Q: The target is a DUF3168 domain-containing protein from unclassified Planctomycetota.

Target sequence: MNLEQVIHQRWAASETLNALLPAEHVKTGRSFGDPLPYATLTRLKNRTVFRTNAGDALDEVTLRVNVWHDDYDAGRAITEQVKAAFDRSDFALSGGDRVVQMRRTDDSASQHDDGTWQFTIEFLLEIHLPSGT

Starting minibinder: IRTVLIDAREDSSIRFSAEEIAEIERIGPLPRSGVLERNGKSATVPLRADIMRNEDGERALLAIVANPSDLAALQ

Folding the sequences together gives this model.
């Protein structure tokens, strides 16, 4: 399963989003010392919620996107394009796996003491893992 | 019963009767037909269906459309 790689590819292919924050500035996991603006992808939870006797699984993955920016309006604009690019989307992964729905479950913003804005978007992804047969 | 529908257009739905669900549970994911509905139109499409279970034993229906190009004919 190559979820983060496919998210990067879809980010790069989303013309408006990529123009506001290029996929090259989107990091998997924690990132420190990066110049603003940048974004991070963090997989918070990953669990199988349904199985078939044939070996199919439906997994739930919680993905957090943080956007870091020193300007609120610019960070908000990036965040809106992240939602437009990914909310309610459906796409293939490697090995026949498929995100059957990617749904936004949370959206927040906070400002740190140094003036940096952190925009947080959480998605719930339902992923079908087909049986090996 | 909750239905997870794979390889269908957004806003598509499929329904099975209680008798059909019982048959699916008994015979498993063998190829079958189903009636796919979208925007007031319907078509019989080839699909596979199976029963999914969670840790609590609750059931959900998995339905996978076998030929997505047939869905384009509904458009």
């Amino acid at each position: 399963m190559n979820l983060e790689q496919v998210i990067h590819q879809r980010w790069a292919a989303s013309e408006t989003l990529n123009a506001l924050l290029p996929a090259e500035h989107v990091k998997t996991g924690r990132s420190f010392g990066d110049p603003l603006p940048y974004a991070t992808l963090t997989r918070l939870k990953n669990r199988t919620v349904f199985r078939t006797n044939a070996g199919d699984a439906l997994d739930e993955v919680t993905l957090r996107v943080n956007v870091w920016h020193d300007d609120y309006d610019a960070g908000r604009a990036i965040t809106e394009q992240v939602k437009a690019a990914f909310d309610r989307s459906d796409f293939a992964l490697s090995g026949g796996d498929r995100v059957v729905q990617m749904r936004r479950t949370d959206d927040s913003a906070s400002q740190h003491d140094d003036g940096t804005w952190q925009f947080t978007i959480e998605f719930l992804l339902e992923i079908h893992l087909p049986s090996g047969t | 019963i909750r239905t997870v529908l794979i390889d269908a257009r957004e806003d598509s739905s499929i329904r099975f009767s209680a008798e059909e669900i019982a048959e699916i549970e008994r015979i498993g994911p063998l190829p079958r037909s189903g009636v796919l509905e979208r925007n007031g139109k319907s078509a019989t499409v080839p699909l596979r269906a199976d029963i999914m279970r969670n840790e609590d034993g609750e059931r959900a229906l998995l339905a996978i459309v076998a030929n997505p190009s047939d869905l384009a004919a509904l458009q």

A: Every structure and effect here is predicted, and none rests on measured binding.

Q: Describe the change in predicted affinity when the starting binder takes the mutation R53Y.

A: Predicted affinity falls sharply. The binder's Arg53, in its third strand, makes a backbone-to-backbone hydrogen bond with the target's Arg51. Tyrosine could make that bond too, yet the mutant cannot be placed on the target with confidence, so the contacts leave the loss unexplained. The starting design remains the baseline, meaning the best design so far.

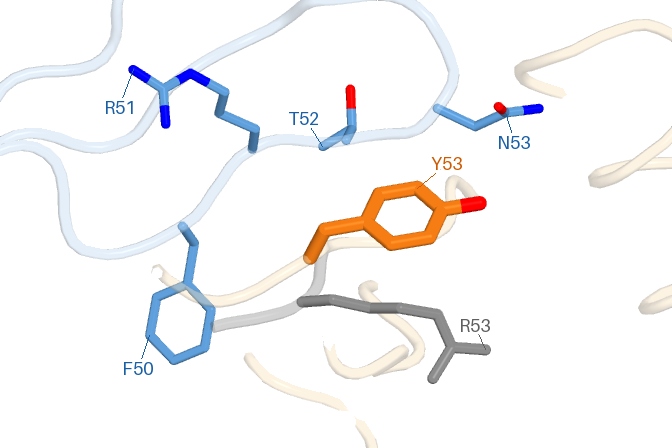
R53Y near the target's Phe50, Arg51, Thr52 and Asn53, with the old side chain in gray, the new one in orange and target residues in blue. Here and below, any dashes link polar atoms that lie close in one sampled model; a bond that most other predictions lack is treated as absent in the text.

Q: Does E10S make this a weaker binder in the predictions?

A: Yes, weaker. Glu10 sits in a binder loop and only grazes the target's Arg88, and with serine there the binding pose is uncertain. Losing a negative charge near an arginine may matter, though so faint a contact is thin evidence. The baseline stays.

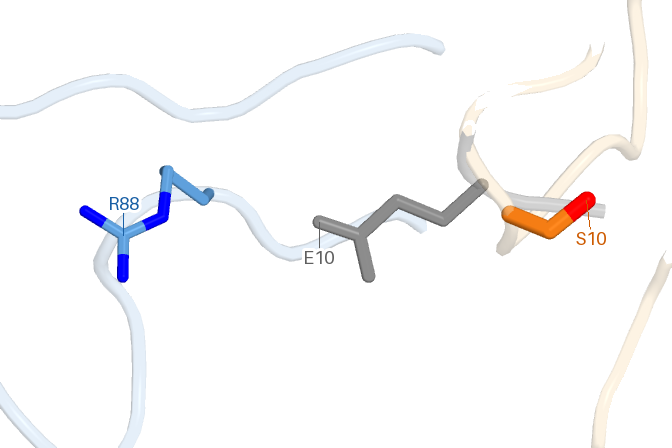
E10S beside the target's Arg88.

Q: Is the double mutant with D7F and E10S predicted to bind worse than the baseline?

A: No, it is predicted to bind better. In the binder's loop, Asp7 forms a salt bridge with the target's Arg98, whereas Phe7 packs against that arginine. An aromatic ring can lie along an arginine's long side chain and flat, charged tip. Position 10 trades its light touch on the target's Arg88 for one on Gln101, and the binder's Val4 replaces Ile6 against the target's Val100.

Since E10S alone hurts, I suspect the phenylalanine, but D7F has no mutant of its own and the two may cooperate. Both enter the baseline.

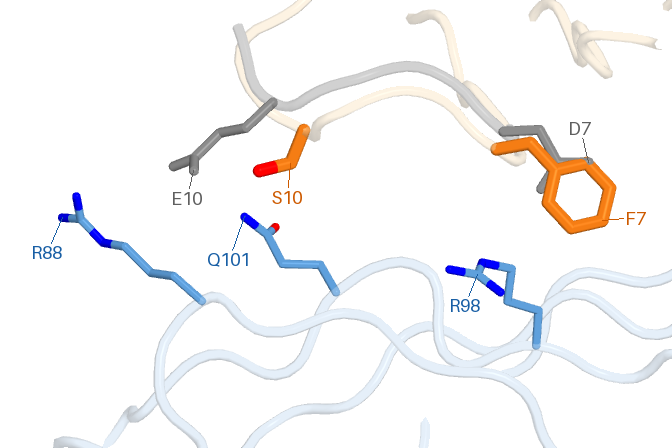
D7F and E10S with the target's Arg88, Arg98 and Gln101.

Q: On that new baseline, what does R53Y do to predicted affinity?

A: Predicted affinity rises. The binder's Tyr53 keeps the backbone hydrogen bond that Arg53 makes with the target's Arg51, and no new contact accounts for the gain. Tyrosine favors strands, and it removes a positive charge near a target arginine, so either property might help. But the same mutation does great harm in the starting design, so any benefit seems to depend on the residues at binder positions 7 and 10. R53Y is carried forward.

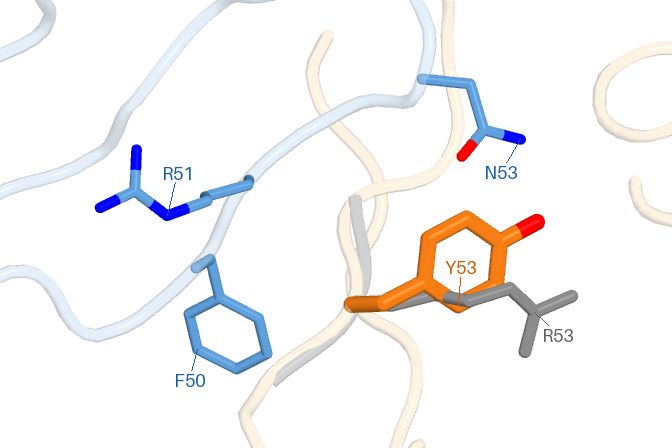
R53Y alongside the target's Phe50, Arg51 and Asn53.

Q: Would N54S be expected to weaken binding?

A: No, predicted binding is about equivalent. Asn54, in the binder's third strand, rests against the target's Phe50, and serine does the same. The binder's Glu58 also comes to lie against that ring. Apparently either small polar side chain will serve, and the baseline keeps Asn54.

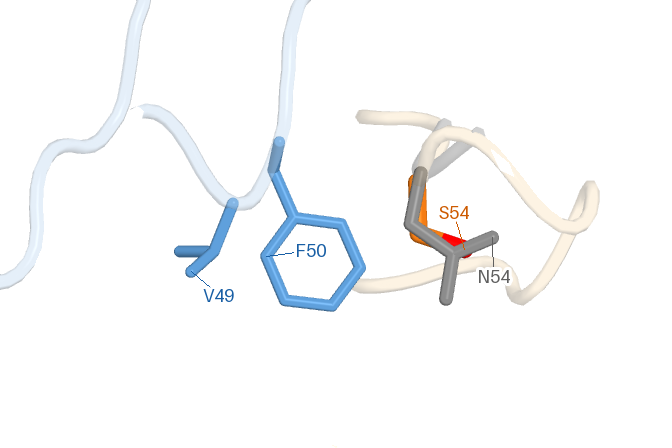
N54S next to the target's Val49 and Phe50.

Q: Is the R15D mutant worse than the baseline in predicted binding?

A: Yes, far worse. Neither arginine nor aspartate at this binder loop position holds a steady contact with the target, but the interface shifts elsewhere. The binder's Val4 loses the target's Val100, and its Leu62 loses the target's Asp56. The binder's Arg38 gains a salt bridge with the target's Asp90 while coming close to the like-charged Arg98. Reversing the charge may disturb the loop or the way the binder sits, an indirect effect. Arg15 stays.

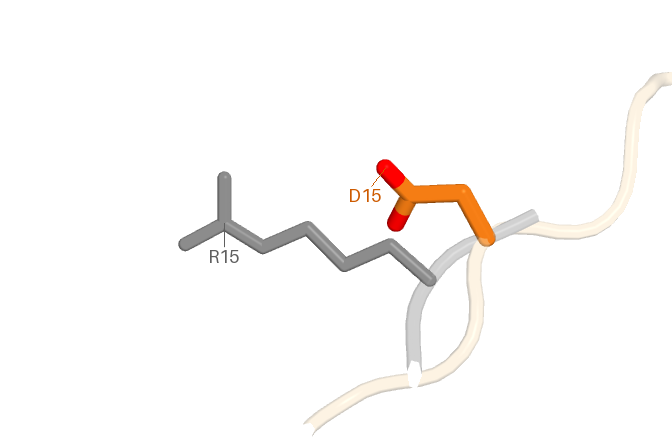
R15D, with no target residue near enough to be drawn.

Q: Describe the change in predicted affinity resulting from A18P.

A: Predicted affinity holds about steady. Position 18 is in the binder's first helix, and neither alanine nor proline makes a lasting contact with the target. Proline often breaks helices but can be tolerated near their beginning, which may be the case here. The baseline is unchanged.

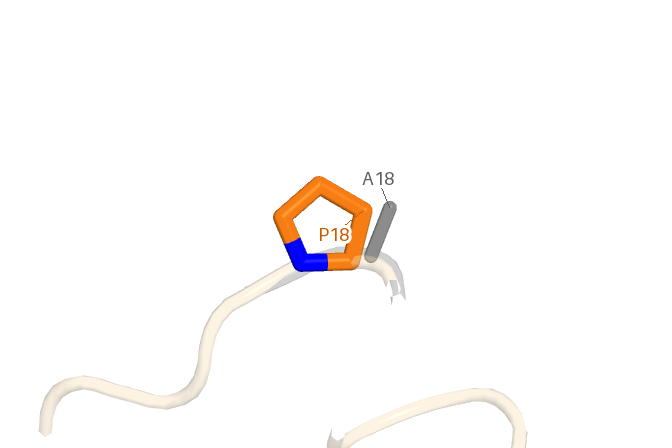
A18P, with no target residue within drawing range.

Q: Does N54Q give a weaker binder in the predictions?

A: Yes, a much weaker one. The binder's Asn54 lies against the target's Phe50, while the glutamine mutant has no reliable pose. Glutamine has the same amide on a side chain one carbon longer. Since asparagine and serine both fit, I infer that this spot prefers something short. Asn54 is retained.

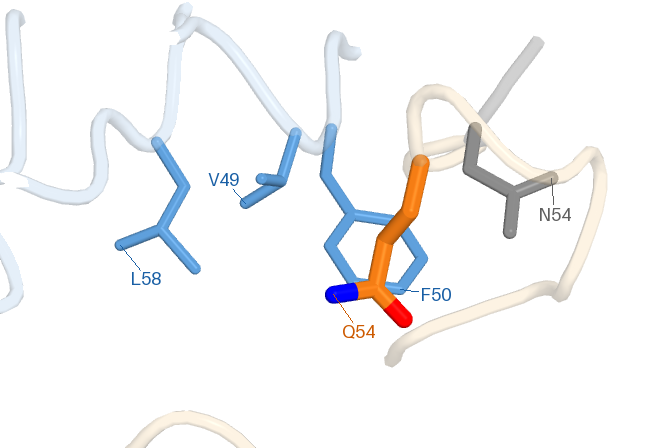
N54Q laid onto the earlier design's pose, near the target's Val49, Phe50 and Leu58.

Q: Is the M52I mutant predicted to be worse at binding than the baseline?

A: Yes, by a wide margin. Met52, in the binder's third strand, nestles against the target's Phe50, Thr52 and Leu58. With isoleucine, no convincing arrangement of the complex emerges. Both are hydrophobic, but methionine is long and flexible, while isoleucine branches right beside the backbone. This patch probably needs the reach and pliability of Met52, which stays.

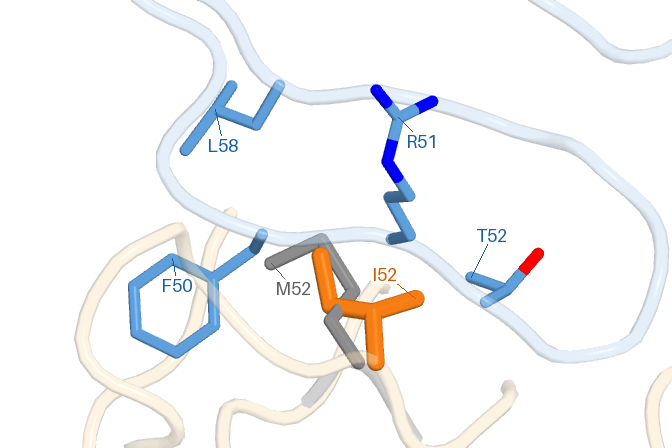
M52I laid onto the earlier design's pose, among the target's Phe50, Arg51, Thr52 and Leu58.

Q: How does predicted affinity respond to Y53I?

A: It drops steeply. The binder's Tyr53 bonds through its backbone to the target's Arg51, and the isoleucine mutant's placement is doubtful. Isoleucine also favors strands and carries no charge, so those properties alone evidently fall short. In this baseline, the ring or hydroxyl of tyrosine may matter, or isoleucine's branching may fit poorly. Tyr53 remains.

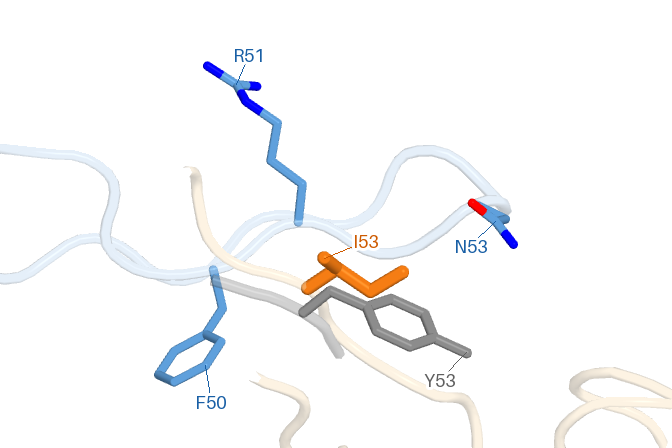
Y53I near the target's Phe50, Arg51 and Asn53.

Q: Do F7N and Y53R together weaken predicted binding?

A: Yes, greatly. The binder's Phe7 packs on the target's Arg98, whereas Asn7 finds no stable contact. At binder position 53, arginine preserves the backbone bond to the target's Arg51. The lost packing is a plausible cause, but Y53R also undoes an earlier gain, so this mutant cannot divide the blame. Neither mutation is kept.

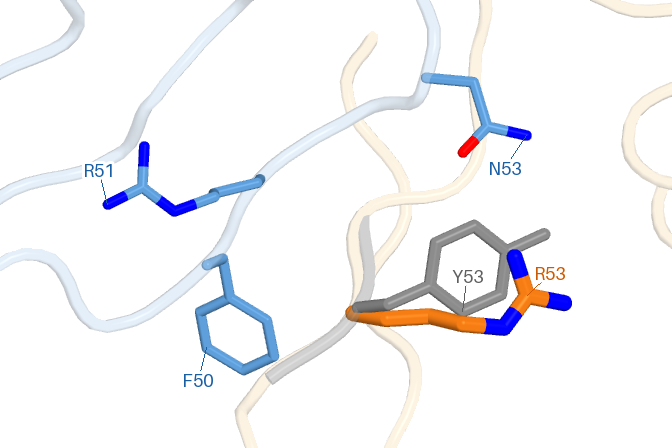
Y53R, from the double mutant, with the target's Phe50, Arg51 and Asn53.

Q: Is the F7E mutant expected to bind worse than the baseline?

A: Yes, it is predicted to be worse. Like Phe7, the binder's Glu7 packs against the target's Arg98, and it even adds a salt bridge. An exposed ion pair can be worth little, because both charges must give up favorable contact with water. A broad ring seems to suit this arginine better than an opposite charge does, so Phe7 stays.

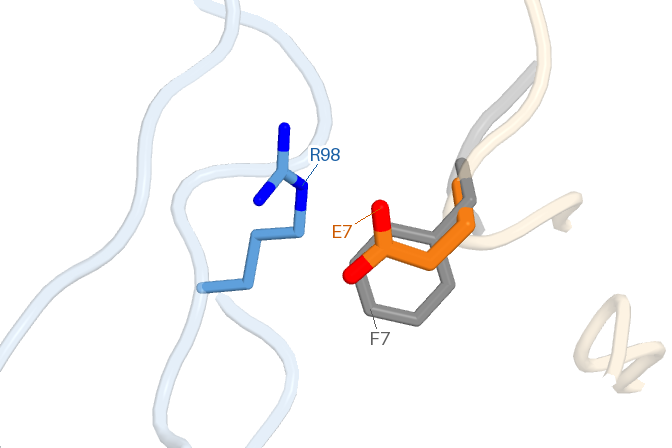
F7E beside the target's Arg98.

Q: Describe the effect of L62Q on predicted affinity.

A: Predicted affinity falls a long way. Leu62, in the binder's fourth strand, packs against the target's Asp56 and His128, and the glutamine mutant yields no trustworthy pose. Those neighbors are polar, but leucine may be supplying a snug nonpolar surface that a flexible amide cannot replace. The baseline keeps Leu62.

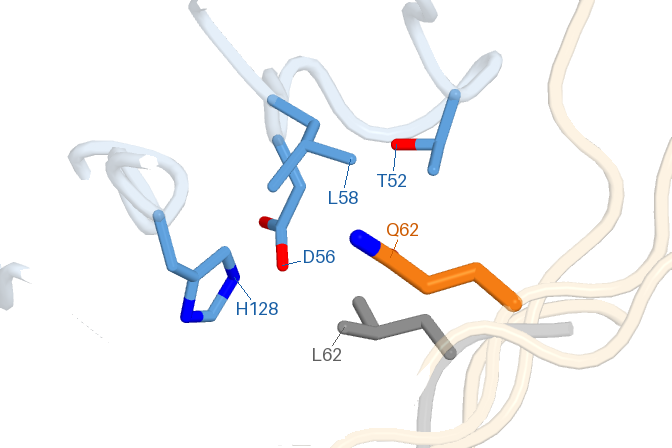
L62Q with the target's Thr52, Asp56, Leu58 and His128.

Q: Does L62F make for a weaker binder, as modelled?

A: Yes, far weaker. In place of the binder's Leu62 settled against the target's Asp56 and His128, there is again an uncertain complex. Phenylalanine is hydrophobic, but larger and flatter. Taken with glutamine, this suggests that the site needs leucine's size and shape as well as its nonpolar character. The mutation is dropped.

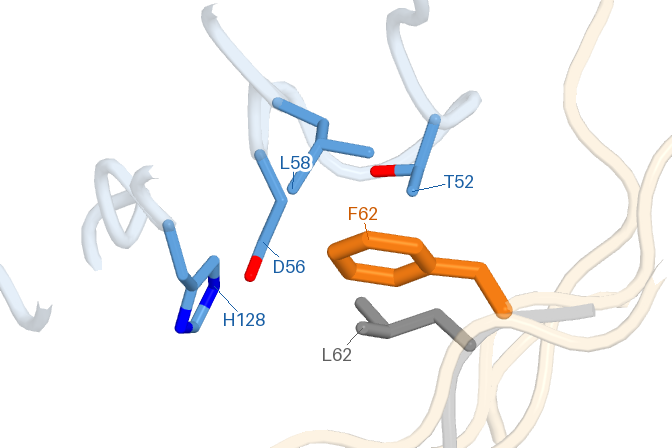
L62F with the target's Thr52, Asp56, Leu58 and His128.

Q: Is the I6V mutant a worse predicted binder than the baseline?

A: No, it is a better one. In the binder's first strand, Ile6 packs on the target's Val100 and His128, and valine keeps that packing with one carbon fewer. The binder's Arg2 also gains a salt bridge with the target's Glu60. Perhaps the smaller side chain lets the strand settle so that Arg2 can reach. I6V joins the baseline.

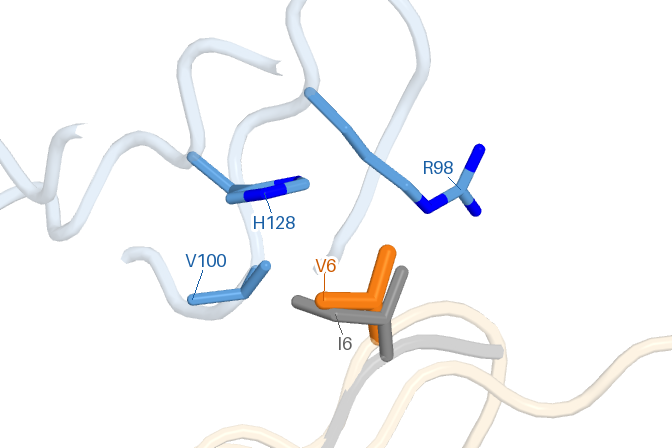
I6V near the target's Arg98, Val100 and His128.

Q: What change in predicted affinity comes from Y53R on this baseline?

A: Predicted affinity falls. The backbone bond from binder position 53 to the target's Arg51 survives, but other contacts move. The binder's Arg2 loses its packing on the target's Phe50 and its salt bridge with Glu60. The binder's Ser10 swaps a hydrogen bond to the target's Gln101 for one to the backbone of Arg88. With this loop sequence, tyrosine may help seat the binder as a whole, and it is kept.

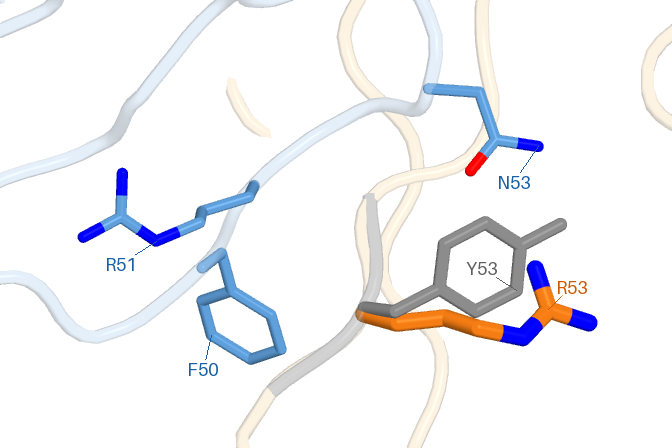
Y53R alongside the target's Phe50, Arg51 and Asn53.

Q: Which design is best overall?

A: The one carrying I6V, D7F, E10S and R53Y. It is predicted to bind far better than the starting design, with a confidently modelled interface.

Its sequence: IRTVLVFARSDSSIRFSAEEIAEIERIGPLPRSGVLERNGKSATVPLRADIMYNEDGERALLAIVANPSDLAALQ

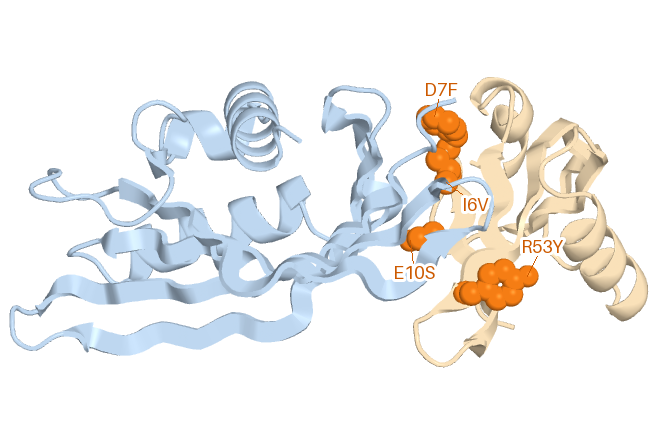
The whole final complex, with the target in pale blue, the binder in pale orange and side chains that differ from the start as orange spheres.

Q: What does this target want from a binder?

A: The predictions favor closely fitted side chains against the target's strands. On the binder, that means flexible Met52 against the target's Phe50, Thr52 and Leu58, medium-sized, nonpolar Leu62 against Asp56 and His128, and compact Val6 against Val100 and His128. Binder position 7 does best with an aromatic ring on the target's Arg98, and position 54 with a short side chain by Phe50. Binder position 53 bonds through its backbone to the target's Arg51 and prefers tyrosine, though that preference appears only with Phe7 and Ser10 in place.

In support, the binder's Arg2 pairs with the target's Glu60 and Glu126, and its Ser10 hydrogen-bonds to Gln101. The binder's Val4, Asp50, Ala60 and Ile64 pack on the target's Leu58, Thr52, Phe50 and His128 respectively, though none of these binder positions is varied here.

The predictions disfavor isoleucine at binder positions 52 and 53, glutamine at 54, glutamine or phenylalanine at 62, and trading the ring at 7 for a salt bridge. They also warn against reversing the charge at binder position 15, even though it has no steady contact with the target.